# Fitting a minibinder to a DUF3969 family protein

Let's begin with a lone cysteine. It sits on a helix of our target, a DUF3969 family protein from Hymenobacter, between a run of acidic side chains and a group of isoleucines. Facing it is a minibinder of 63 residues.

Here is the target: MSAPFRLVLDASSYKQLVLALSEDASATFLQQPSDLPHHQKELLLSRHQAEAILDALEDLLCIKGITNGEINAYGMWLEPLINLINEPLQD

And here is the starting binder: MLARFFSERLRRGIERGGLDALELLIAVRLAARPASPERVAKYAEVYEMGKRYYEEFLAARAQ

Here is the predicted structure of the unmutated complex.
């Protein structure tokens, strides 16, 4: 069992994450963050769960974030969130 | 000049593994959820965007 992956988001980024995955039944583990100082939220995830979030967000980016071969407003809204979550997963 | 592609994670994957890596990613994504003509068409667009990105990436490195 690997150590938990600690995802720390400000409140607005957490809200964005919950909203983006609101229709994904497998993402129910996002509903119980811990509060940290300075209006931040903490999620303790396995690496598998964190990668599942990224895969789900990137699938959304592909399905909803592209119009006529170009990134659209939805994709531009979603892309920073994907990058934010992916950065701490880098080895 | 590099084409804008929609995420850093995907851009780095293409740079490291080329179009073979992009094809594998798409195959995995299409297998993970119920197929539909819309999903297939969207991922065909993704492949073409990724191909353009990769060609530009290689051209930039050749300078």
């Amino acid at each position: 069992m690997s150590a938990p992956f600690r995802l720390v988001l400000d409140a607005s980024s957490y809200k964005q994450l919950v909203l983006a995955l609101s229709e994904d039944a497998s993402a129910t583990f996002l509903q119980q963050p811990s509060d940290l100082p300075h209006h931040q939220k903490e999620l303790l995830l396995s690496r598998h769960q964190a990668e599942a979030i990224l895969d789900a967000l990137e699938d959304l980016l592909c399905i909803k974030g592209i119009t006529n071969g170009e990134i659209n407003a939805y994709g531009m809204w979603l892309e920073p969130l994907i990058n934010l979550i992916n950065e701490p997963l880098q080895d | 000049m590099l084409a804008r592609f929609f995420s850093e994670r995907l851009r780095r994957g293409i740079e490291r593994g080329g179009l073979d890596a992009l094809e594998l990613l798409i195959a995995v994504r299409l297998a993970a959820r119920p197929a539909s003509p819309e999903r297939v068409a969207k991922y065909a667009e993704v492949y073409e965007m990724g191909k353009r990105y990769y060609e530009e990436f290689l051209a930039a490195r050749a300078q």

Every structure and binding effect you'll meet is a computed estimate, still awaiting confirmation by experiment.

At the outset, binder arginines 9, 29, 33 and 39 pair with acids among the target's Asp24, Asp55, Glu58 and Asp59. The binder's third helix covers the target's Cys62 and Ile63 and reaches the loop beyond. We build each mutant on the best design so far and compare it with that design.

## R29S and Y43F

Were the binder to take on R29S and Y43F, the predicted result would be a loss of binding. Serine gives up the salt bridges from the binder's second helix to target Asp55 and Glu58, while phenylalanine lacks the hydroxyl that Tyr43 offers target Asp59. No reliable bound structure emerges, and we can't divide the blame.

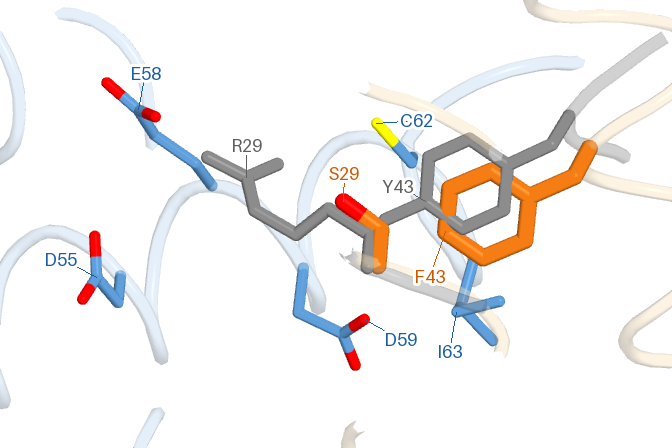
Y43F and R29S beside target Asp55, Glu58, Asp59 and Cys62, with old side chains gray, new ones orange and target residues blue. Here and below, any dashes link polar atoms that lie close in one sampled model; the text counts only contacts that most of the models share.

## R29Y

The R29Y mutant gains predicted affinity, so we keep it. In place of arginine's salt bridges, tyrosine hydrogen bonds to target Asp55 and rests against Asp55 and Glu58. Binder Leu10 also comes into contact with that glutamate. Perhaps a ring tipped with a hydrogen bond donor fits this spot better than a flexible positive charge.

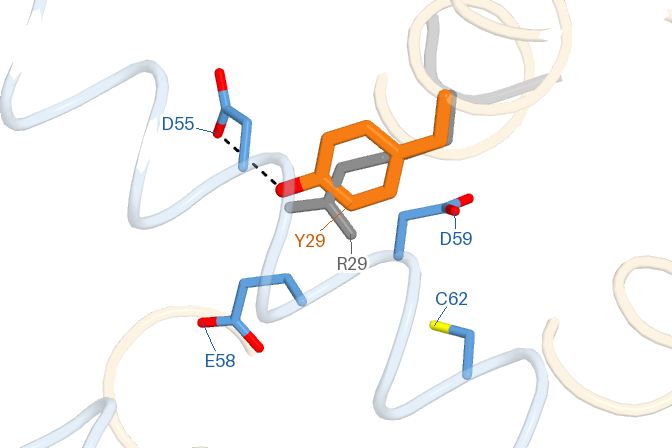
R29Y with target Asp55, Glu58, Asp59 and Cys62.

## E45H

For E45H, the computed verdict is strongly detrimental. Glu45, on the binder's third helix, hydrogen bonds to the backbone of target Gly69, and the mutant has no convincing placement. Histidine's different reach and shape may not reproduce that link to the loop.

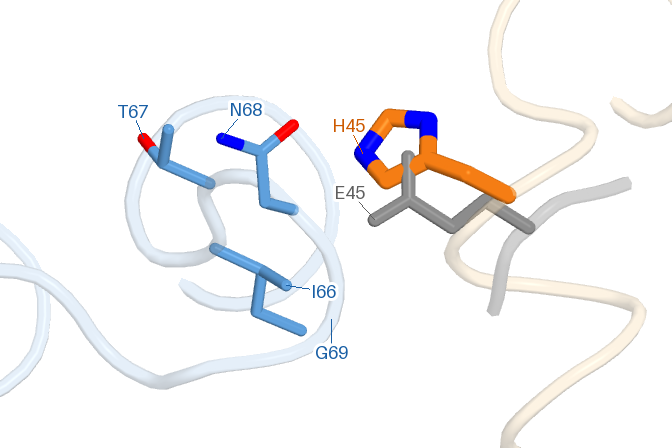
E45H beside the target loop from Ile66 to Gly69.

## Y43E

The Y43E mutant's modelled affinity is far lower than that of the best design so far. Binder Tyr43 hydrogen bonds to target Asp59 and lies across Cys62 and Ile63. Glutamate removes the ring and would put an acid beside an acid, plausibly explaining why the binding mode becomes uncertain.

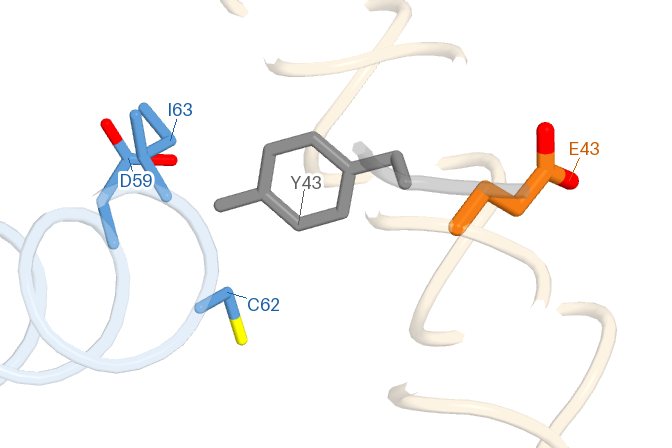
Y43E with target Asp59, Cys62 and Ile63.

## F6N, S7P, L24R and Y29F

Swapping in F6N, S7P, L24R and Y29F is expected to leave a much weaker binder. We remove the hydroxyls of binder Ser7 and Tyr29, residues that hydrogen bond to target Glu58 and Asp55 respectively. Binder Phe6 only grazes the target beforehand, and Leu24 has no lasting contact. The mutant can't be placed reliably, and no swap can be singled out.

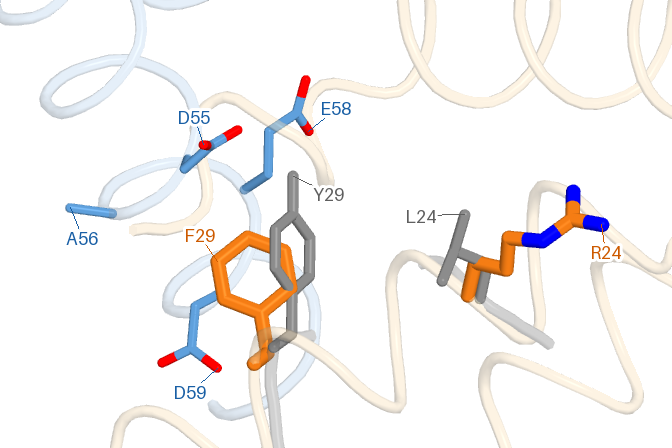
Y29F and L24R laid onto the earlier design's pose, with target Asp55, Ala56, Glu58 and Asp59.

## F6R, R9S, Y29L and R33N

With F6R, R9S, Y29L and R33N, the binder would suffer a large predicted loss of binding. Its Arg9 normally pairs with target Asp55 and Glu58, its Arg33 with Asp24, and its Tyr29 hydrogen bonds to Asp55. Stripping these acids of their partners may be why no clear complex forms in the prediction.

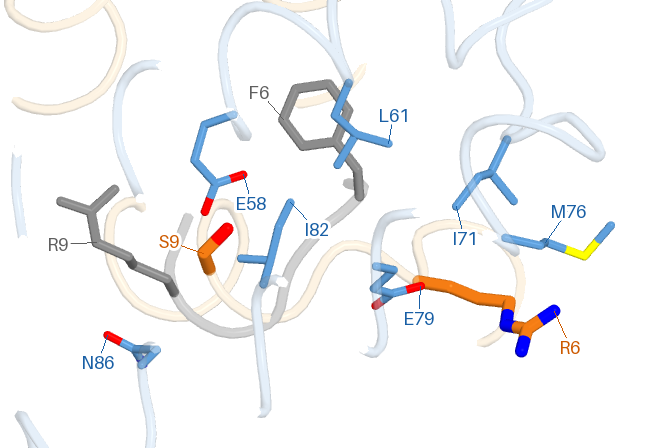
R9S and F6R laid onto the earlier design's pose, near target Glu58, Leu61, Glu79 and Asn86.

## F5Y and G13L

The mutant carrying F5Y and G13L gains computed affinity, and both swaps stay. In the binder's opening loop, Phe5 has no steady partner, whereas Tyr5 brushes target Ile66, Gly69 and Ile71. Position 13, in the first helix, stays off the interface. Binder Tyr29 and Arg33 also settle against target Asp59. Either swap could be responsible.

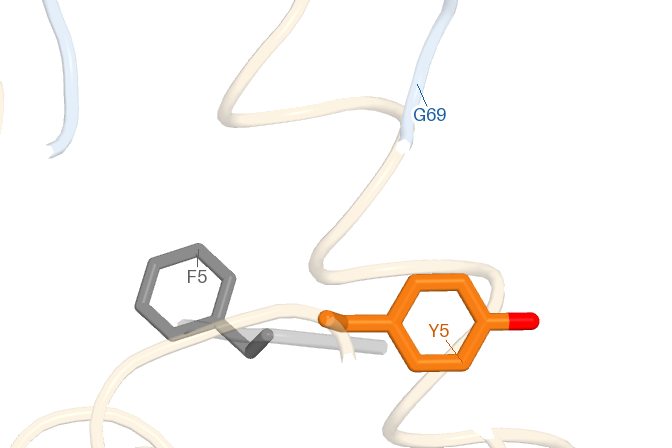
F5Y beside target Gly69.

## S7P

For S7P alone, the predicted verdict is beneficial, and we carry it forward. Serine hydrogen bonds to target Glu58 and touches Ile82; proline leans on Leu61 instead. Binder Tyr5 sits more firmly on target Ile71, although binder Arg4 and Arg11 lose their salt bridges to target Glu79. Proline may stiffen the loop in a useful shape. Notice that this swap also belongs to an earlier losing combination.

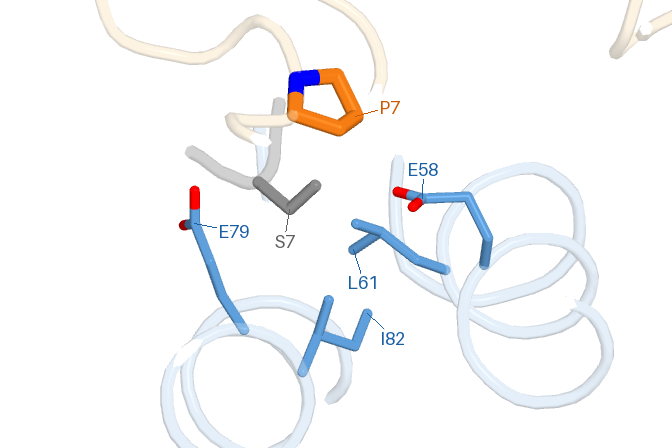
S7P among target Glu58, Leu61, Glu79 and Ile82.

## L24E

With L24E, modelled affinity appears far lower. Neither leucine nor glutamate at this position in the binder's second helix keeps contact with the target, so the contacts don't explain the drop.

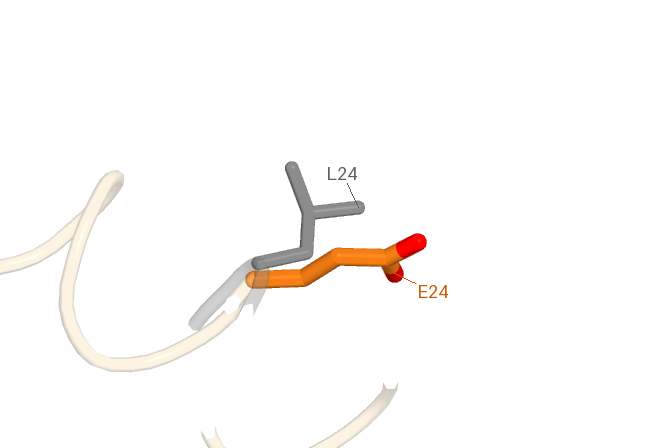
L24E, with no target residue close enough to draw.

## F6P

Swapping in F6P leaves a much weaker predicted binder. Its Phe6 only skims target Glu79, yet the mutant has no dependable bound arrangement. So little contact is at stake that I suspect the loop's shape, which consecutive prolines would restrict.

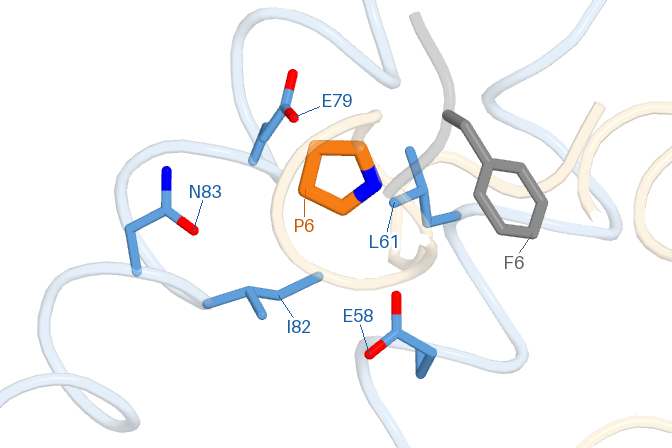
F6P laid onto the earlier design's pose, near target Leu61, Glu79 and Ile82.

## L24E, A27R, V28R and Y47W

Were the binder to adopt L24E, A27R, V28R and Y47W, predicted binding would improve, so all four go forward. Unlike the valine it replaces, Arg28 reaches from the second helix to form a salt bridge with target Asp55. The other three positions have no steady target contact before or after. The bridge is a tempting explanation, but it isn't tested alone. And L24E, so costly by itself, is now accommodated, perhaps because the new arginines nearby offset its charge.

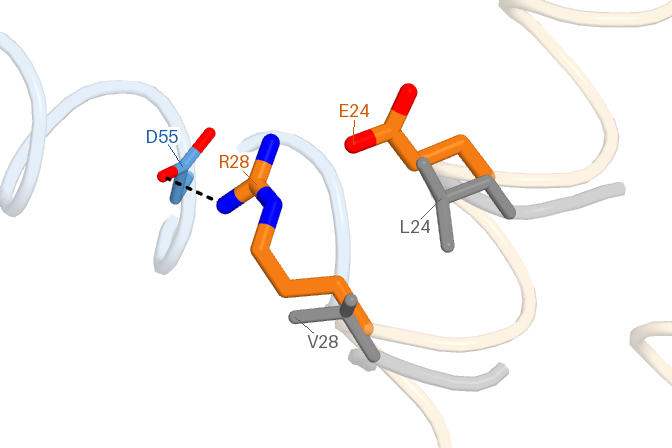
V28R and L24E, with target Asp55.

## Y5P, E24R, R27E and E55R

The mutant with Y5P, E24R, R27E and E55R loses much of its predicted affinity. By now, binder Tyr5 nestles against target Ile66, Glu70, Ile71 and Glu79, hydrogen bonding to the last. Proline merely grazes Gly69 and Glu70. Binder Arg9 also loses its bridge to target Asp55, while gaining a hydrogen bond to Asn86. The other swaps lie off the interface, though they may contribute.

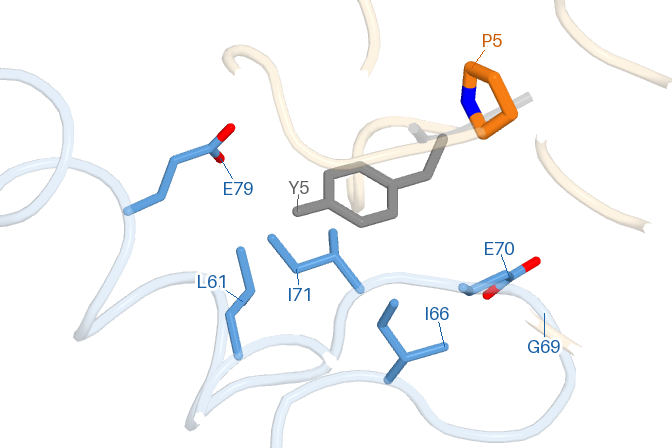
Y5P with target Ile66, Gly69, Glu70, Ile71 and Glu79.

## Y5R

For Y5R alone, the computed verdict is severely detrimental. Of tyrosine's partners, arginine retains only target Ile71. Elsewhere, binder Glu8 leaves target Asn83, Arg9 leaves Ile82, and Arg33 loses its bridge to Asp59. Despite the nearby acids, positive charge seems a poor substitute for this ring and hydroxyl.

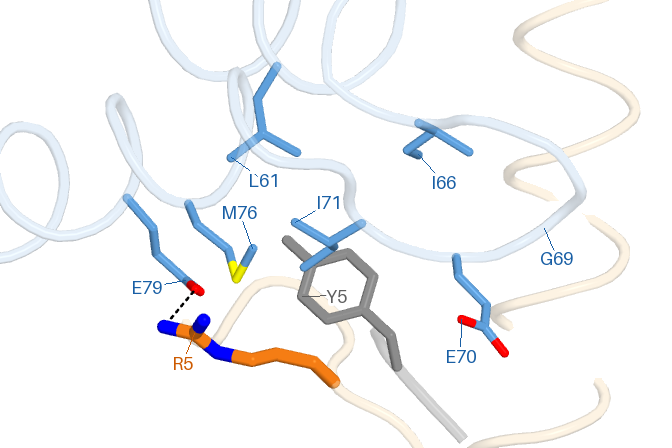
Y5R near target Ile66, Glu70, Ile71 and Glu79.

## R4H, E8K, R9N and R39G

With R4H, E8K, R9N and R39G, expected affinity is far lower. Binder Arg4 has little contact to lose, but Glu8 touches target Asn83 and bonds through its backbone to Glu79. Binder Arg9 bridges to target Asp55 and Glu58, and Arg39 to Asp59. Losing these charge pairs probably matters, though we have no trustworthy mutant complex to inspect.

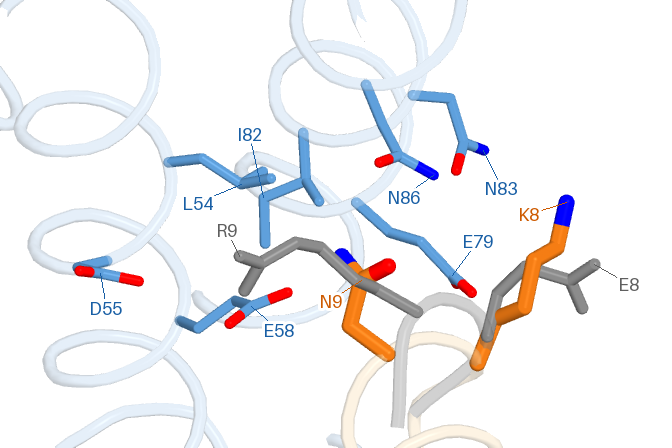
R9N and E8K with target Asp55, Glu58, Glu79 and Asn83.

## M1V and K51E

Swapping in M1V and K51E is predicted to weaken the binder. One sits at its very start and the other in its third helix. Neither position engages the target before or after, so the contacts offer no reason.

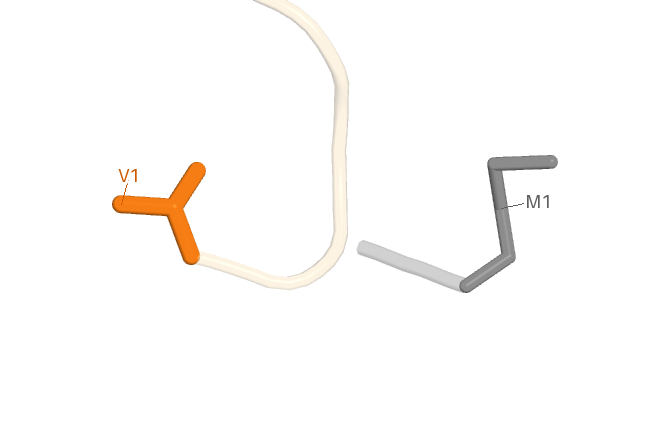
M1V, with the old binder laid onto the new pose and no target residue near enough to draw.

## Y5F, L10I, Y29R and K42R

Taking on Y5F, L10I, Y29R and K42R would bring a large loss of computed binding. Without the hydroxyl, binder residue 5 loses its bond to target Glu79 and keeps only Ile66. Binder Ile10 still touches target Glu58, Arg29 regains its original salt bridges, and Arg42 adds contacts at target Cys62 and Ile63. Meanwhile, binder Glu8 releases target Glu79 and Asn83, and Arg9 loses its bridge to Asp55. The missing tyrosines are plausible culprits, given the earlier mutants.

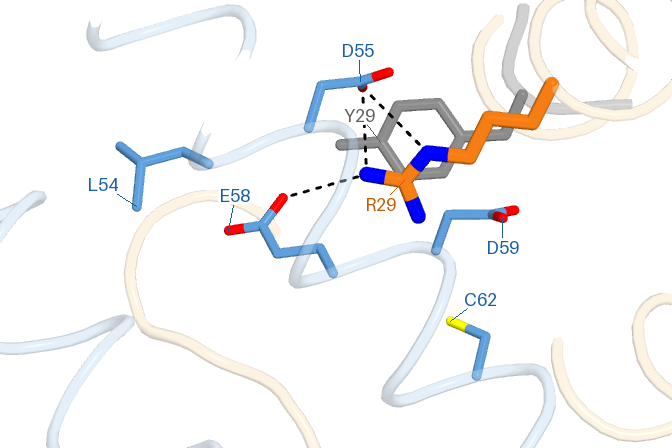
Y29R with target Asp55, Glu58 and Asp59.

## I14V and K51E

The mutant with I14V and K51E loses predicted affinity heavily. Neither position contacts the target steadily, yet the binder's opening loop shifts. Its Tyr5 loses target Ile66, Glu70 and the hydrogen bond to Glu79, while its Arg4 finds Asn83 and its Phe6 finds Leu61 and Cys62. The effect may travel through the binder's own packing.

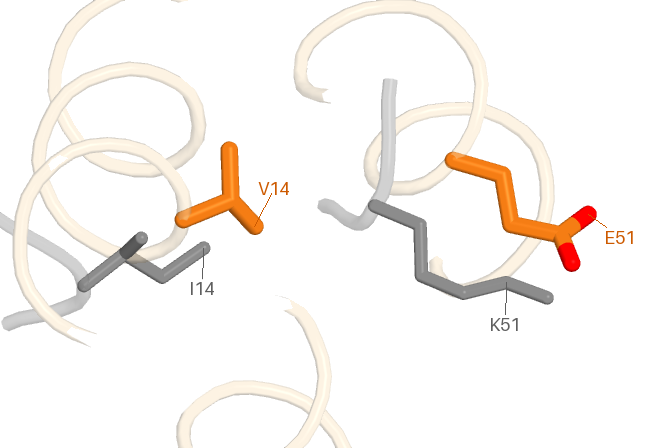
I14V and K51E, with no target residue close enough to draw.

## What this target wants

The best design overall carries F5Y, S7P, G13L, L24E, A27R, V28R, R29Y and Y47W. Its interface is modelled with confidence, and it is predicted to bind far better than the start.

Here is its sequence: MLARYFPERLRRLIERGGLDALEELIRRYLAARPASPERVAKYAEVWEMGKRYYEEFLAARAQ

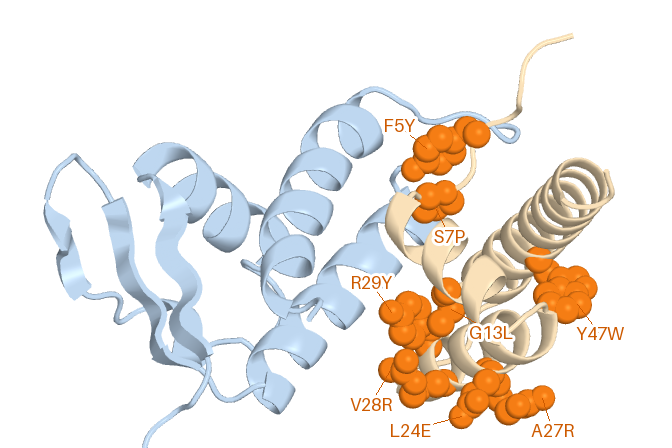
The whole final complex, with the target pale blue, the binder pale orange and side chains that differ from the start as orange spheres.

So what do the predictions favor? First, partners for the target's acids: binder arginines at 9, 28, 33 and 39, with tyrosine preferred over arginine at 29. Second, cover for target Cys62, Ile63 and the adjoining loop. Binder Tyr43, Val46 and Met49 supply the aromatic and hydrophobic surface, while Lys42 and Glu45 hydrogen bond to the loop's backbone. Third, an opening loop with tyrosine at 5, reaching target Ile71 and Glu79, and proline at 7, against Leu61.

The predictions disfavor an acid at binder position 43, histidine at 45, arginine at 5, proline at 6, and combinations that strip away the interface arginines. They also counsel care away from the interface, where a swap can be costly without touching the target at all.